A nanobody against cytidine deaminase

The target was a cytidine deaminase from Bacillota: MTKQDVQKQLWIQKANEMLTKAYVPYSHFPVGAALVTTDGKIYSGCNIENASYGLSNCAERTAIFKAISEGEREFSYLVITGDTDGPIAPCGACRQVIAEFCPSTMPILLTNKKGDQMETTIASLLPGAFTPEDLIT

The starting binder was a nanobody: QVQLVESGGGLVQAGGSLRLSCAASGITFIDLELAWYRQDPGKQRALVARILIDGTTYYDDSVKGRFTISRDNAKNTVHLQMNSLKPEDTAVYYCNALSDRRRRFYWGQGTQVTVSS

The two are predicted to dock like this:
Amino acid sequence: MTKQDVQKQLWIQKANEMLTKAYVPYSHFPVGAALVTTDGKIYSGCNIENASYGLSNCAERTAIFKAISEGEREFSYLVITGDTDGPIAPCGACRQVIAEFCPSTMPILLTNKKGDQMETTIASLLPGAFTPEDLIT
Amino acid sequence: QVQLVESGGGLVQAGGSLRLSCAASGITFIDLELAWYRQDPGKQRALVARILIDGTTYYDDSVKGRFTISRDNAKNTVHLQMNSLKPEDTAVYYCNALSDRRRRFYWGQGTQVTVSS
């Protein structure tokens, strides 16, 4: 196995560990995420539901907001996992948050507990998204 | 139980047109984002066009002005009108649905489009 393969397996493991920590009393649908900085730090997150539907927070946003609140600004990889028959997809709100903070070409690994994988980028998942770069002239 | 069934592919001469159709069943169609992807041999599927729940559309730059994605919520179908076809448009085209509620992609089995010069 290459060094890169070993690191990717660690990131997948960190995301999957979050599945058991999810607060999902309403949907019973746990999601896990691991966000990796350019210097190799890992910020993991799980979904945290609220009885008021609009206040629920997805796993990928939890991971991103944790990293941002600790001063991180530069990210190199994101893993998202769930208990789905195929690779889990990020929701529209989460796609927009990823677009705000992550490079458009940053690899995003969509996976599940079974190990199915789809590697993609936010540019593919949300083409034409409004980004901070759109404000620079 | 969710099924996406493509039709409308085939062989066409350069400059011609094709209309791809995709019928969805087993899921509430009006809750879906719909898309067409293409796959070249040995490559990952790449987005061609996407249509959101509200009808907003997005296109890959290589197809803008030539392809039109549309949805018919009454018939649970999504379409790709492919005009001014070029040999480089040759690929397998896949219907794709994205459900935010289920956090899932769903895929059709694909339909071959071949554009001869």

The site consisted mostly of target loops, including Ile88 to Gly92 and Leu126 to Gly128, with Glu60 and Arg95 supplying charges from helices. Numbering is sequential along each chain and follows no antibody scheme. All structures and outcomes were computed, and none came from an assay.

The first trial put serine in place of the binder's Arg50 and lysine in place of Arg103. Arg50, in CDR2, had grazed target Ser124, Leu125 and Pro127. Arg103, in CDR3, had lain against target Phe29, Ile88 and Pro90, forming a salt bridge with Glu60 and hydrogen bonds with the Ala89 backbone. In this variant, the predicted hold on the target was far weaker, and no reliable pose emerged. Lysine may have lacked arginine's reach, although either substitution could have been responsible.

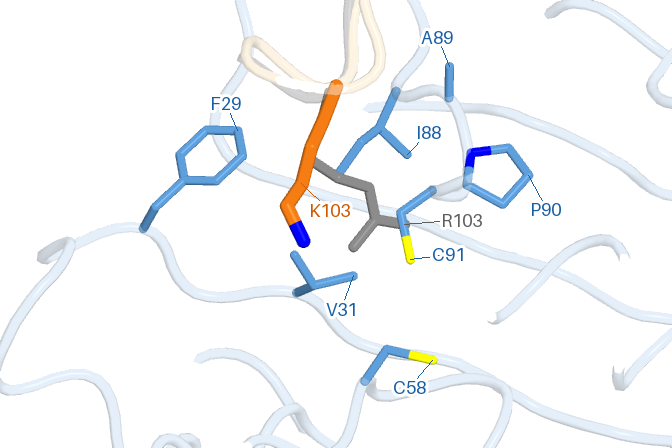
Lysine (orange) in place of binder Arg103 (gray), with target residues (blue) including Phe29, Ile88 and Ala89. Only one of the repeated predictions is pictured each time, with dashes for its possible hydrogen bonds; the text goes by what most predictions agree on, which may be fewer bonds.

The second trial put histidine in place of Phe105, a CDR3 residue resting on target Ala89, Leu110, Met118 and Leu125. Built from the parent sequence, the variant was predicted to be much the weaker binder. It could not be placed with confidence, perhaps because a polar ring suited this hydrophobic patch poorly.

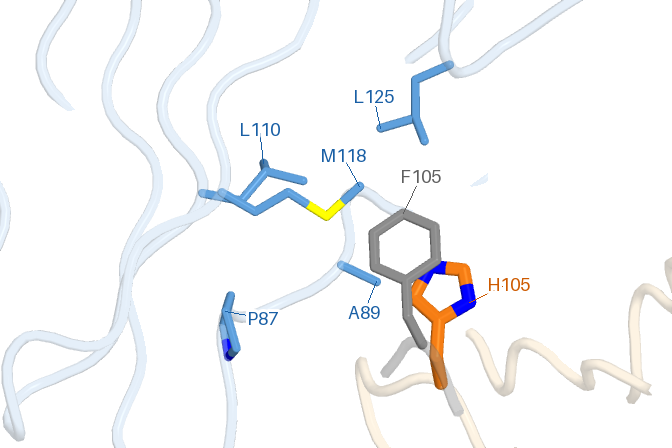
Histidine in place of Phe105, with target Ala89, Leu110, Met118 and Leu125.

The third trial put isoleucine in place of Arg103, the partner of target Glu60. The prediction suggested a far less potent binder, with no dependable pose. A short hydrocarbon side chain presumably could not make up for the salt bridge and hydrogen bonding of the guanidinium group.

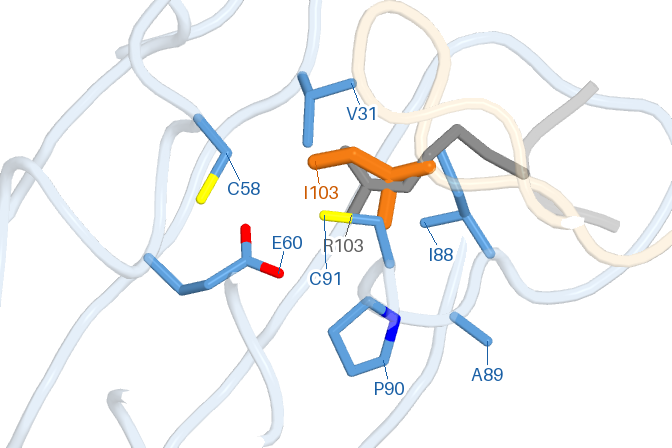
Isoleucine in place of Arg103, with target Glu60, Ile88, Ala89 and Pro90.

The fourth trial combined methionine in place of Glu33, which had paired from CDR1 with target Arg95, and isoleucine in place of Phe105 on the hydrophobic patch. The modelled hold was weaker, and the geometry uncertain. Loss of the charge, the aromatic ring or both may have been the cause.

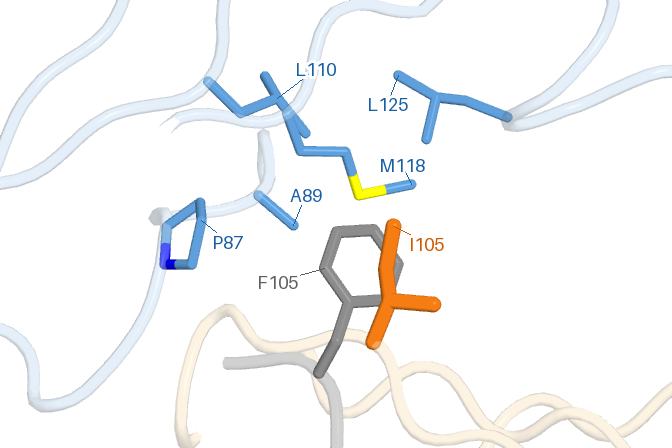
Isoleucine in place of Phe105, with target Ala89, Leu110, Met118 and Leu125.

The fifth trial altered CDR3 with isoleucine in place of Arg101, which had no steady contact, and glycine in place of Arg104, which had touched target Thr84 and Asp85. The variant was computed to bind far more weakly than the parent sequence and had no trustworthy pose. Glycine may have cost packing and loosened the loop, but the trial did not separate the substitutions.

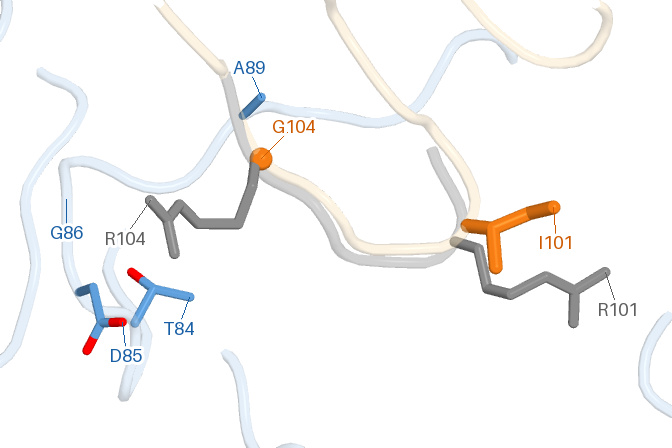
Glycine in place of Arg104 and isoleucine in place of Arg101, with target Thr84, Asp85, Gly86 and Ala89.

The sixth trial put tyrosine in place of Leu98, a CDR3 residue that had brushed target Ala89 and Arg95. This was predicted to render the binder less potent. Its placement was unresolved, so crowding by the rigid ring remained a conjecture.

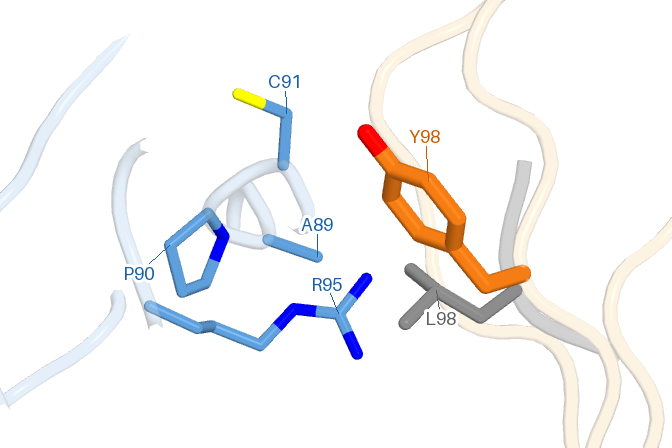
Tyrosine in place of Leu98, with target Ala89, Pro90, Cys91 and Arg95.

The seventh trial put glutamate in place of Arg102, a CDR3 residue without lasting target contact. The predicted hold was about the same, and the parent sequence was kept. Glu102 grazed target Phe29, binder Leu98 settled against Ala89, and binder Arg104 traded packing on Thr84 for a salt bridge with Asp85. The charge reversal was probably tolerated because the position lay at the margin of the interface.

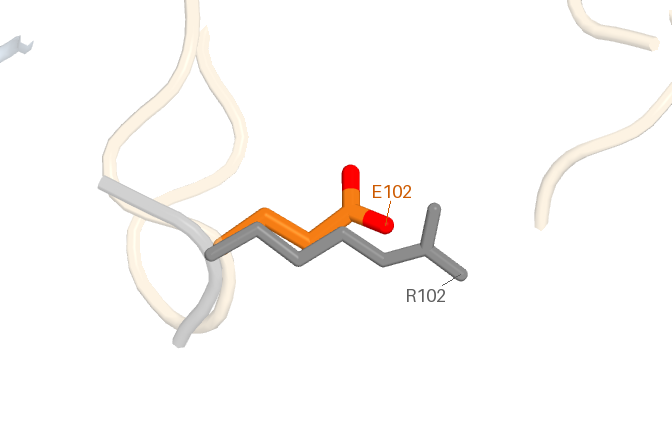
Glutamate in place of Arg102, with no target residue near enough to be drawn.

The eighth trial put aspartate in place of Glu33, the salt-bridge partner of target Arg95. The variant was the stronger binder in the prediction and became the parent sequence. The bridge persisted, and binder Arg103 gained contact with target Cys91. The shorter acid may have made the same ion pair with less flexibility to surrender.

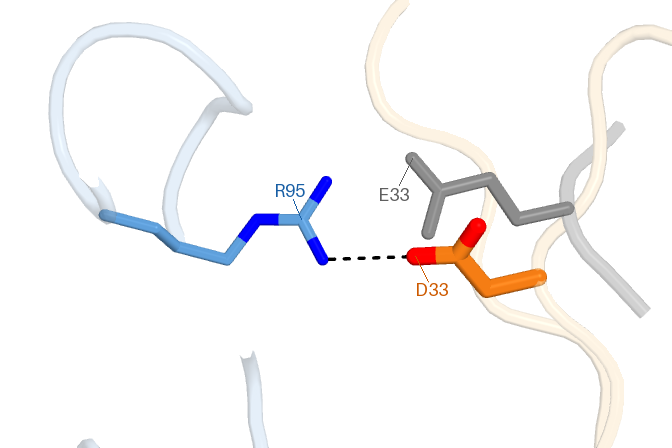
Aspartate in place of Glu33, with target Arg95.

The ninth trial put histidine in place of Arg103, which now touched target Cys91 as well as its earlier partners. The computed effect was a large loss of binding potency, with no convincing pose. Histidine, short and mostly uncharged, was probably a poor partner for target Glu60.

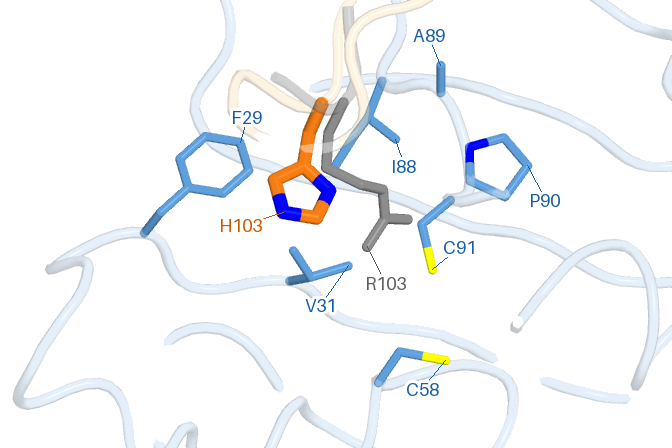
Histidine in place of Arg103, with target Phe29, Ile88, Ala89 and Cys91.

The tenth trial again put isoleucine in place of Arg103, opposite target Glu60, this time in the binder carrying Asp33. The predicted hold was far weaker and the pose undetermined. The gain in CDR1 had apparently not relieved the need for arginine's polar contacts.

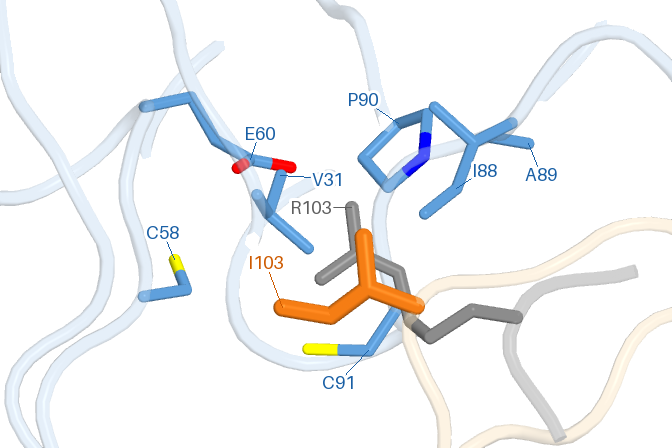
Isoleucine in place of Arg103, with target Glu60, Ile88, Pro90 and Cys91.

The eleventh trial put tryptophan in place of Leu52, a CDR2 residue lying against target Pro127. Compared with the parent sequence, the variant was modelled as much the weaker binder. No reliable complex was obtained, possibly because the indole was too large for the space.

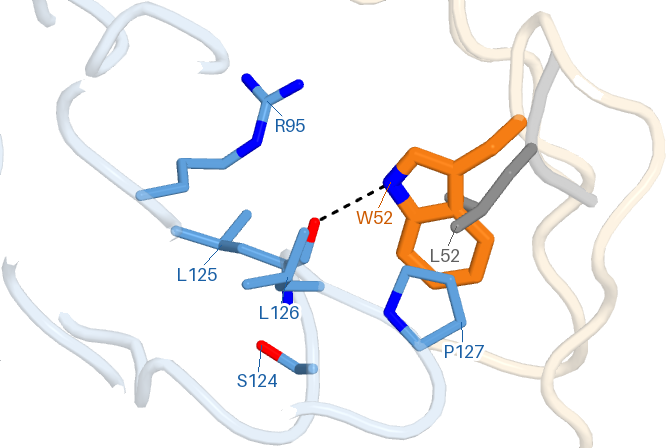
Tryptophan in place of Leu52, with target Arg95 and Ser124 to Pro127.

The twelfth trial put methionine in place of Leu98 and phenylalanine in place of Asp100, both in CDR3. The leucine had by then rested on target Ala89, while the aspartate had touched Cys91 and hydrogen-bonded to the Gly92 backbone. The pair was predicted to make the binder more potent, and both were carried forward. Met98 met target Ala89, Pro90 and Leu125, and Phe100 covered Pro90, Cys91, Gly92 and Leu126. Binder Arg104 also reached target Phe29, and binder Phe105 reached Ile88. Broader nonpolar packing probably outweighed the lost hydrogen bond, although neither substitution could be credited alone.

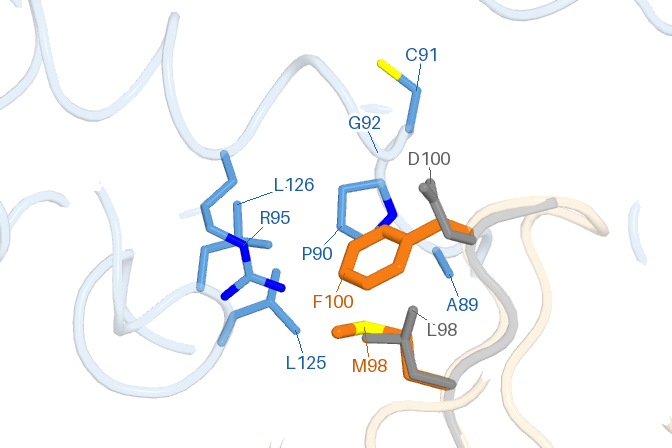
Phenylalanine in place of Asp100 and methionine in place of Leu98, with target Ala89 to Gly92, Leu125 and Leu126.

The thirteenth trial put glycine in place of Arg104, which had lain against target Phe29 and Thr84. The modelled hold was far weaker. Glycine only skimmed target Ala89, suggesting that the arginine had mattered for its packing, its restraint of the loop, or both.

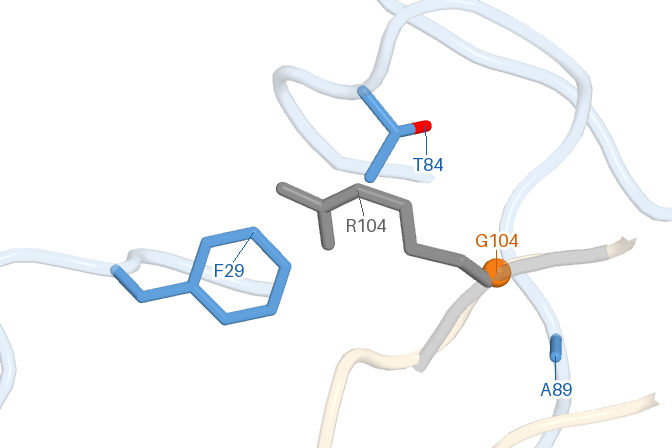
Glycine in place of Arg104, with target Phe29, Thr84 and Ala89.

The fourteenth trial put serine in place of Arg103, which had engaged target Phe29, Glu60 and Ile88 to Cys91. The variant was expected to bind far more weakly than the parent sequence. Serine kept contact with Phe29 and Ile88 and the main-chain hydrogen bond to Ala89, but lost the salt bridge, the side-chain hydrogen bond and the packing on Pro90 and Cys91. Binder Leu52 and Phe100 also parted from target Pro127 and Pro90, respectively. Backbone pairing thus seemed insufficient without the long, charged side chain.

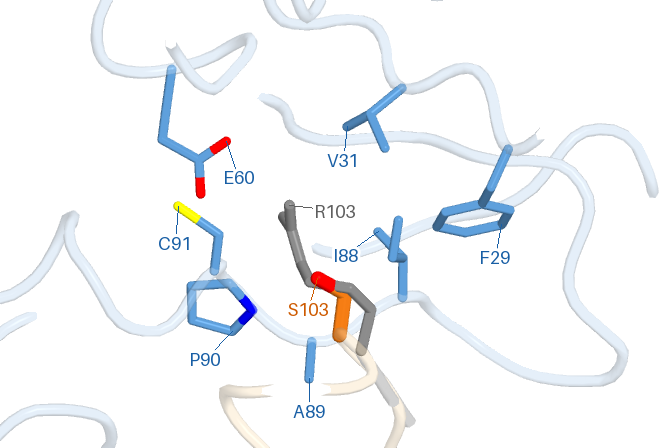
Serine in place of Arg103, with target Phe29, Glu60, Ile88 and Ala89.

The fifteenth trial put glutamate in place of Phe100, which had covered target Pro90 to Gly92 and Leu126. The prediction indicated a less potent binder. Glutamate touched Gly92, hydrogen-bonded to its backbone and formed a salt bridge with target Arg95, while binder Tyr37 lost contact with target Met118. The new polar bonds apparently did not repay the loss of the ring's packing.

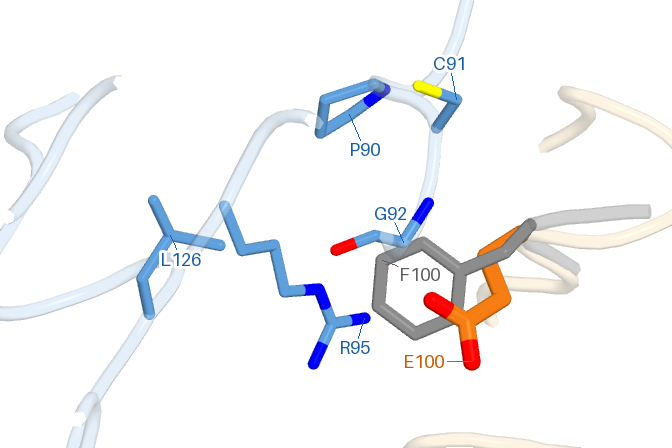
Glutamate in place of Phe100, with target Pro90 to Gly92, Arg95 and Leu126.

The sixteenth trial put threonine in place of Leu52, the neighbour of target Pro127. The predicted hold was stronger, and this variant became the parent sequence. Thr52 touched target Arg95 as well as Pro127, and binder Thr56 gained contact with Pro127 and Gly128, although binder Tyr37 left Met118. A smaller residue may have let CDR2 sit closer, consistent with the result for tryptophan.

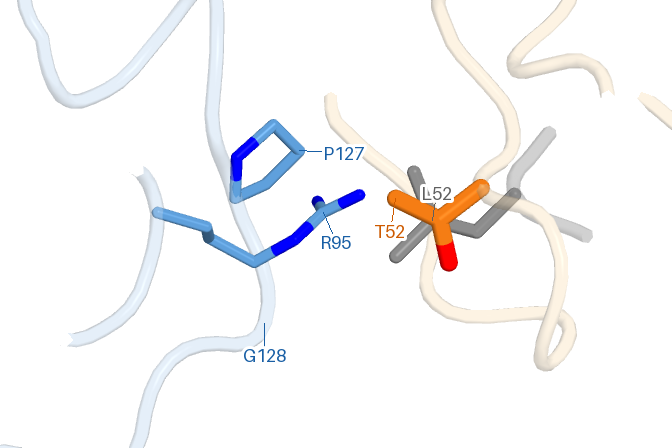
Threonine in place of Leu52, with target Arg95, Pro127 and Gly128.

The seventeenth trial put tyrosine in place of Thr56, which had rested on target Pro127 and Gly128. The variant was computed to be neither clearly stronger nor weaker, and was not kept. Tyrosine touched only Gly128, so this part of CDR2 appeared to accept bulk without benefiting from it.

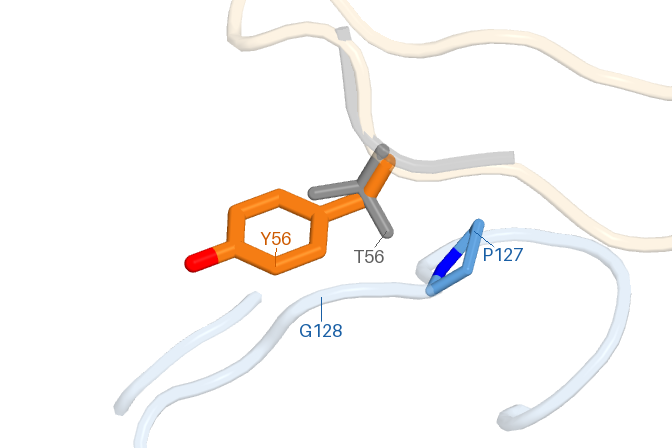
Tyrosine in place of Thr56, with target Pro127 and Gly128.

The eighteenth trial put isoleucine in place of Ser99, a CDR3 residue in faint contact with target Ala89. This was predicted to render the binder far less potent, and no secure pose was found. The contacts did not explain the loss, though the branched side chain may have distorted the loop.

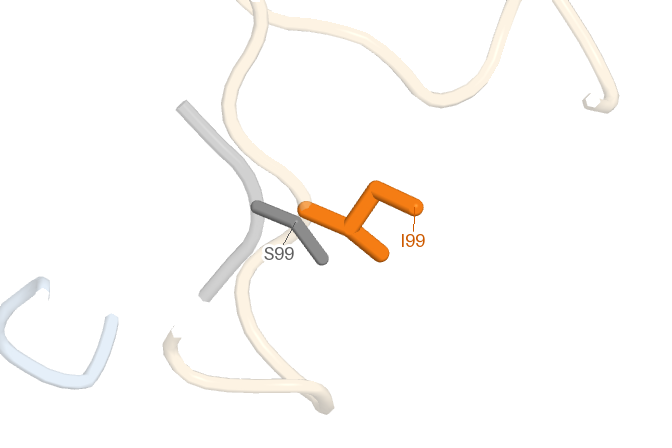
Isoleucine in place of Ser99, with no target residue near enough to be drawn.

The best design was that of the sixteenth trial, carrying Asp33, Thr52, Met98 and Phe100. It had a confidently modelled interface and was predicted to bind far better than the starting nanobody.

Its sequence was: QVQLVESGGGLVQAGGSLRLSCAASGITFIDLDLAWYRQDPGKQRALVARITIDGTTYYDDSVKGRFTISRDNAKNTVHLQMNSLKPEDTAVYYCNAMSFRRRRFYWGQGTQVTVSS

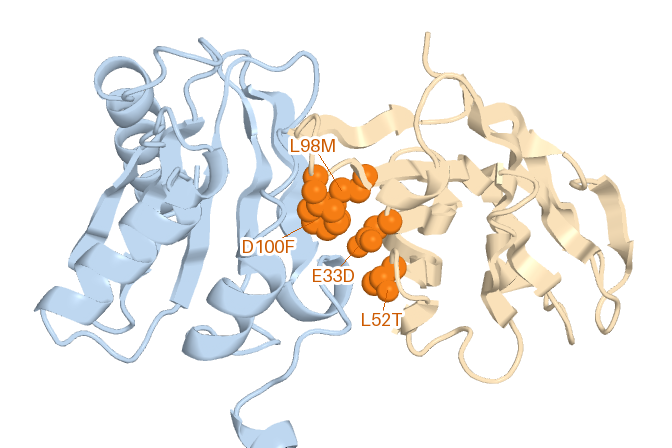
The final complex, with the target pale blue, the binder pale orange and the side chains changed from the start as orange spheres.

The predictions favored an interface carried by the binder's CDR3: arginine at 103 to reach target Glu60 and the Ala89 backbone, Arg104 against Phe29 and Thr84, Phe105 on the hydrophobic patch, and the nonpolar pair Met98 and Phe100 around Pro90. They also favored a short acid at binder position 33, facing target Arg95, and a compact threonine at 52, beside target Pro127. They disfavored every tested replacement of the binder's Arg103, along with glycine at 104, histidine at 105, glutamate at 100, large aromatic rings at 52 or 98, and isoleucine at 99.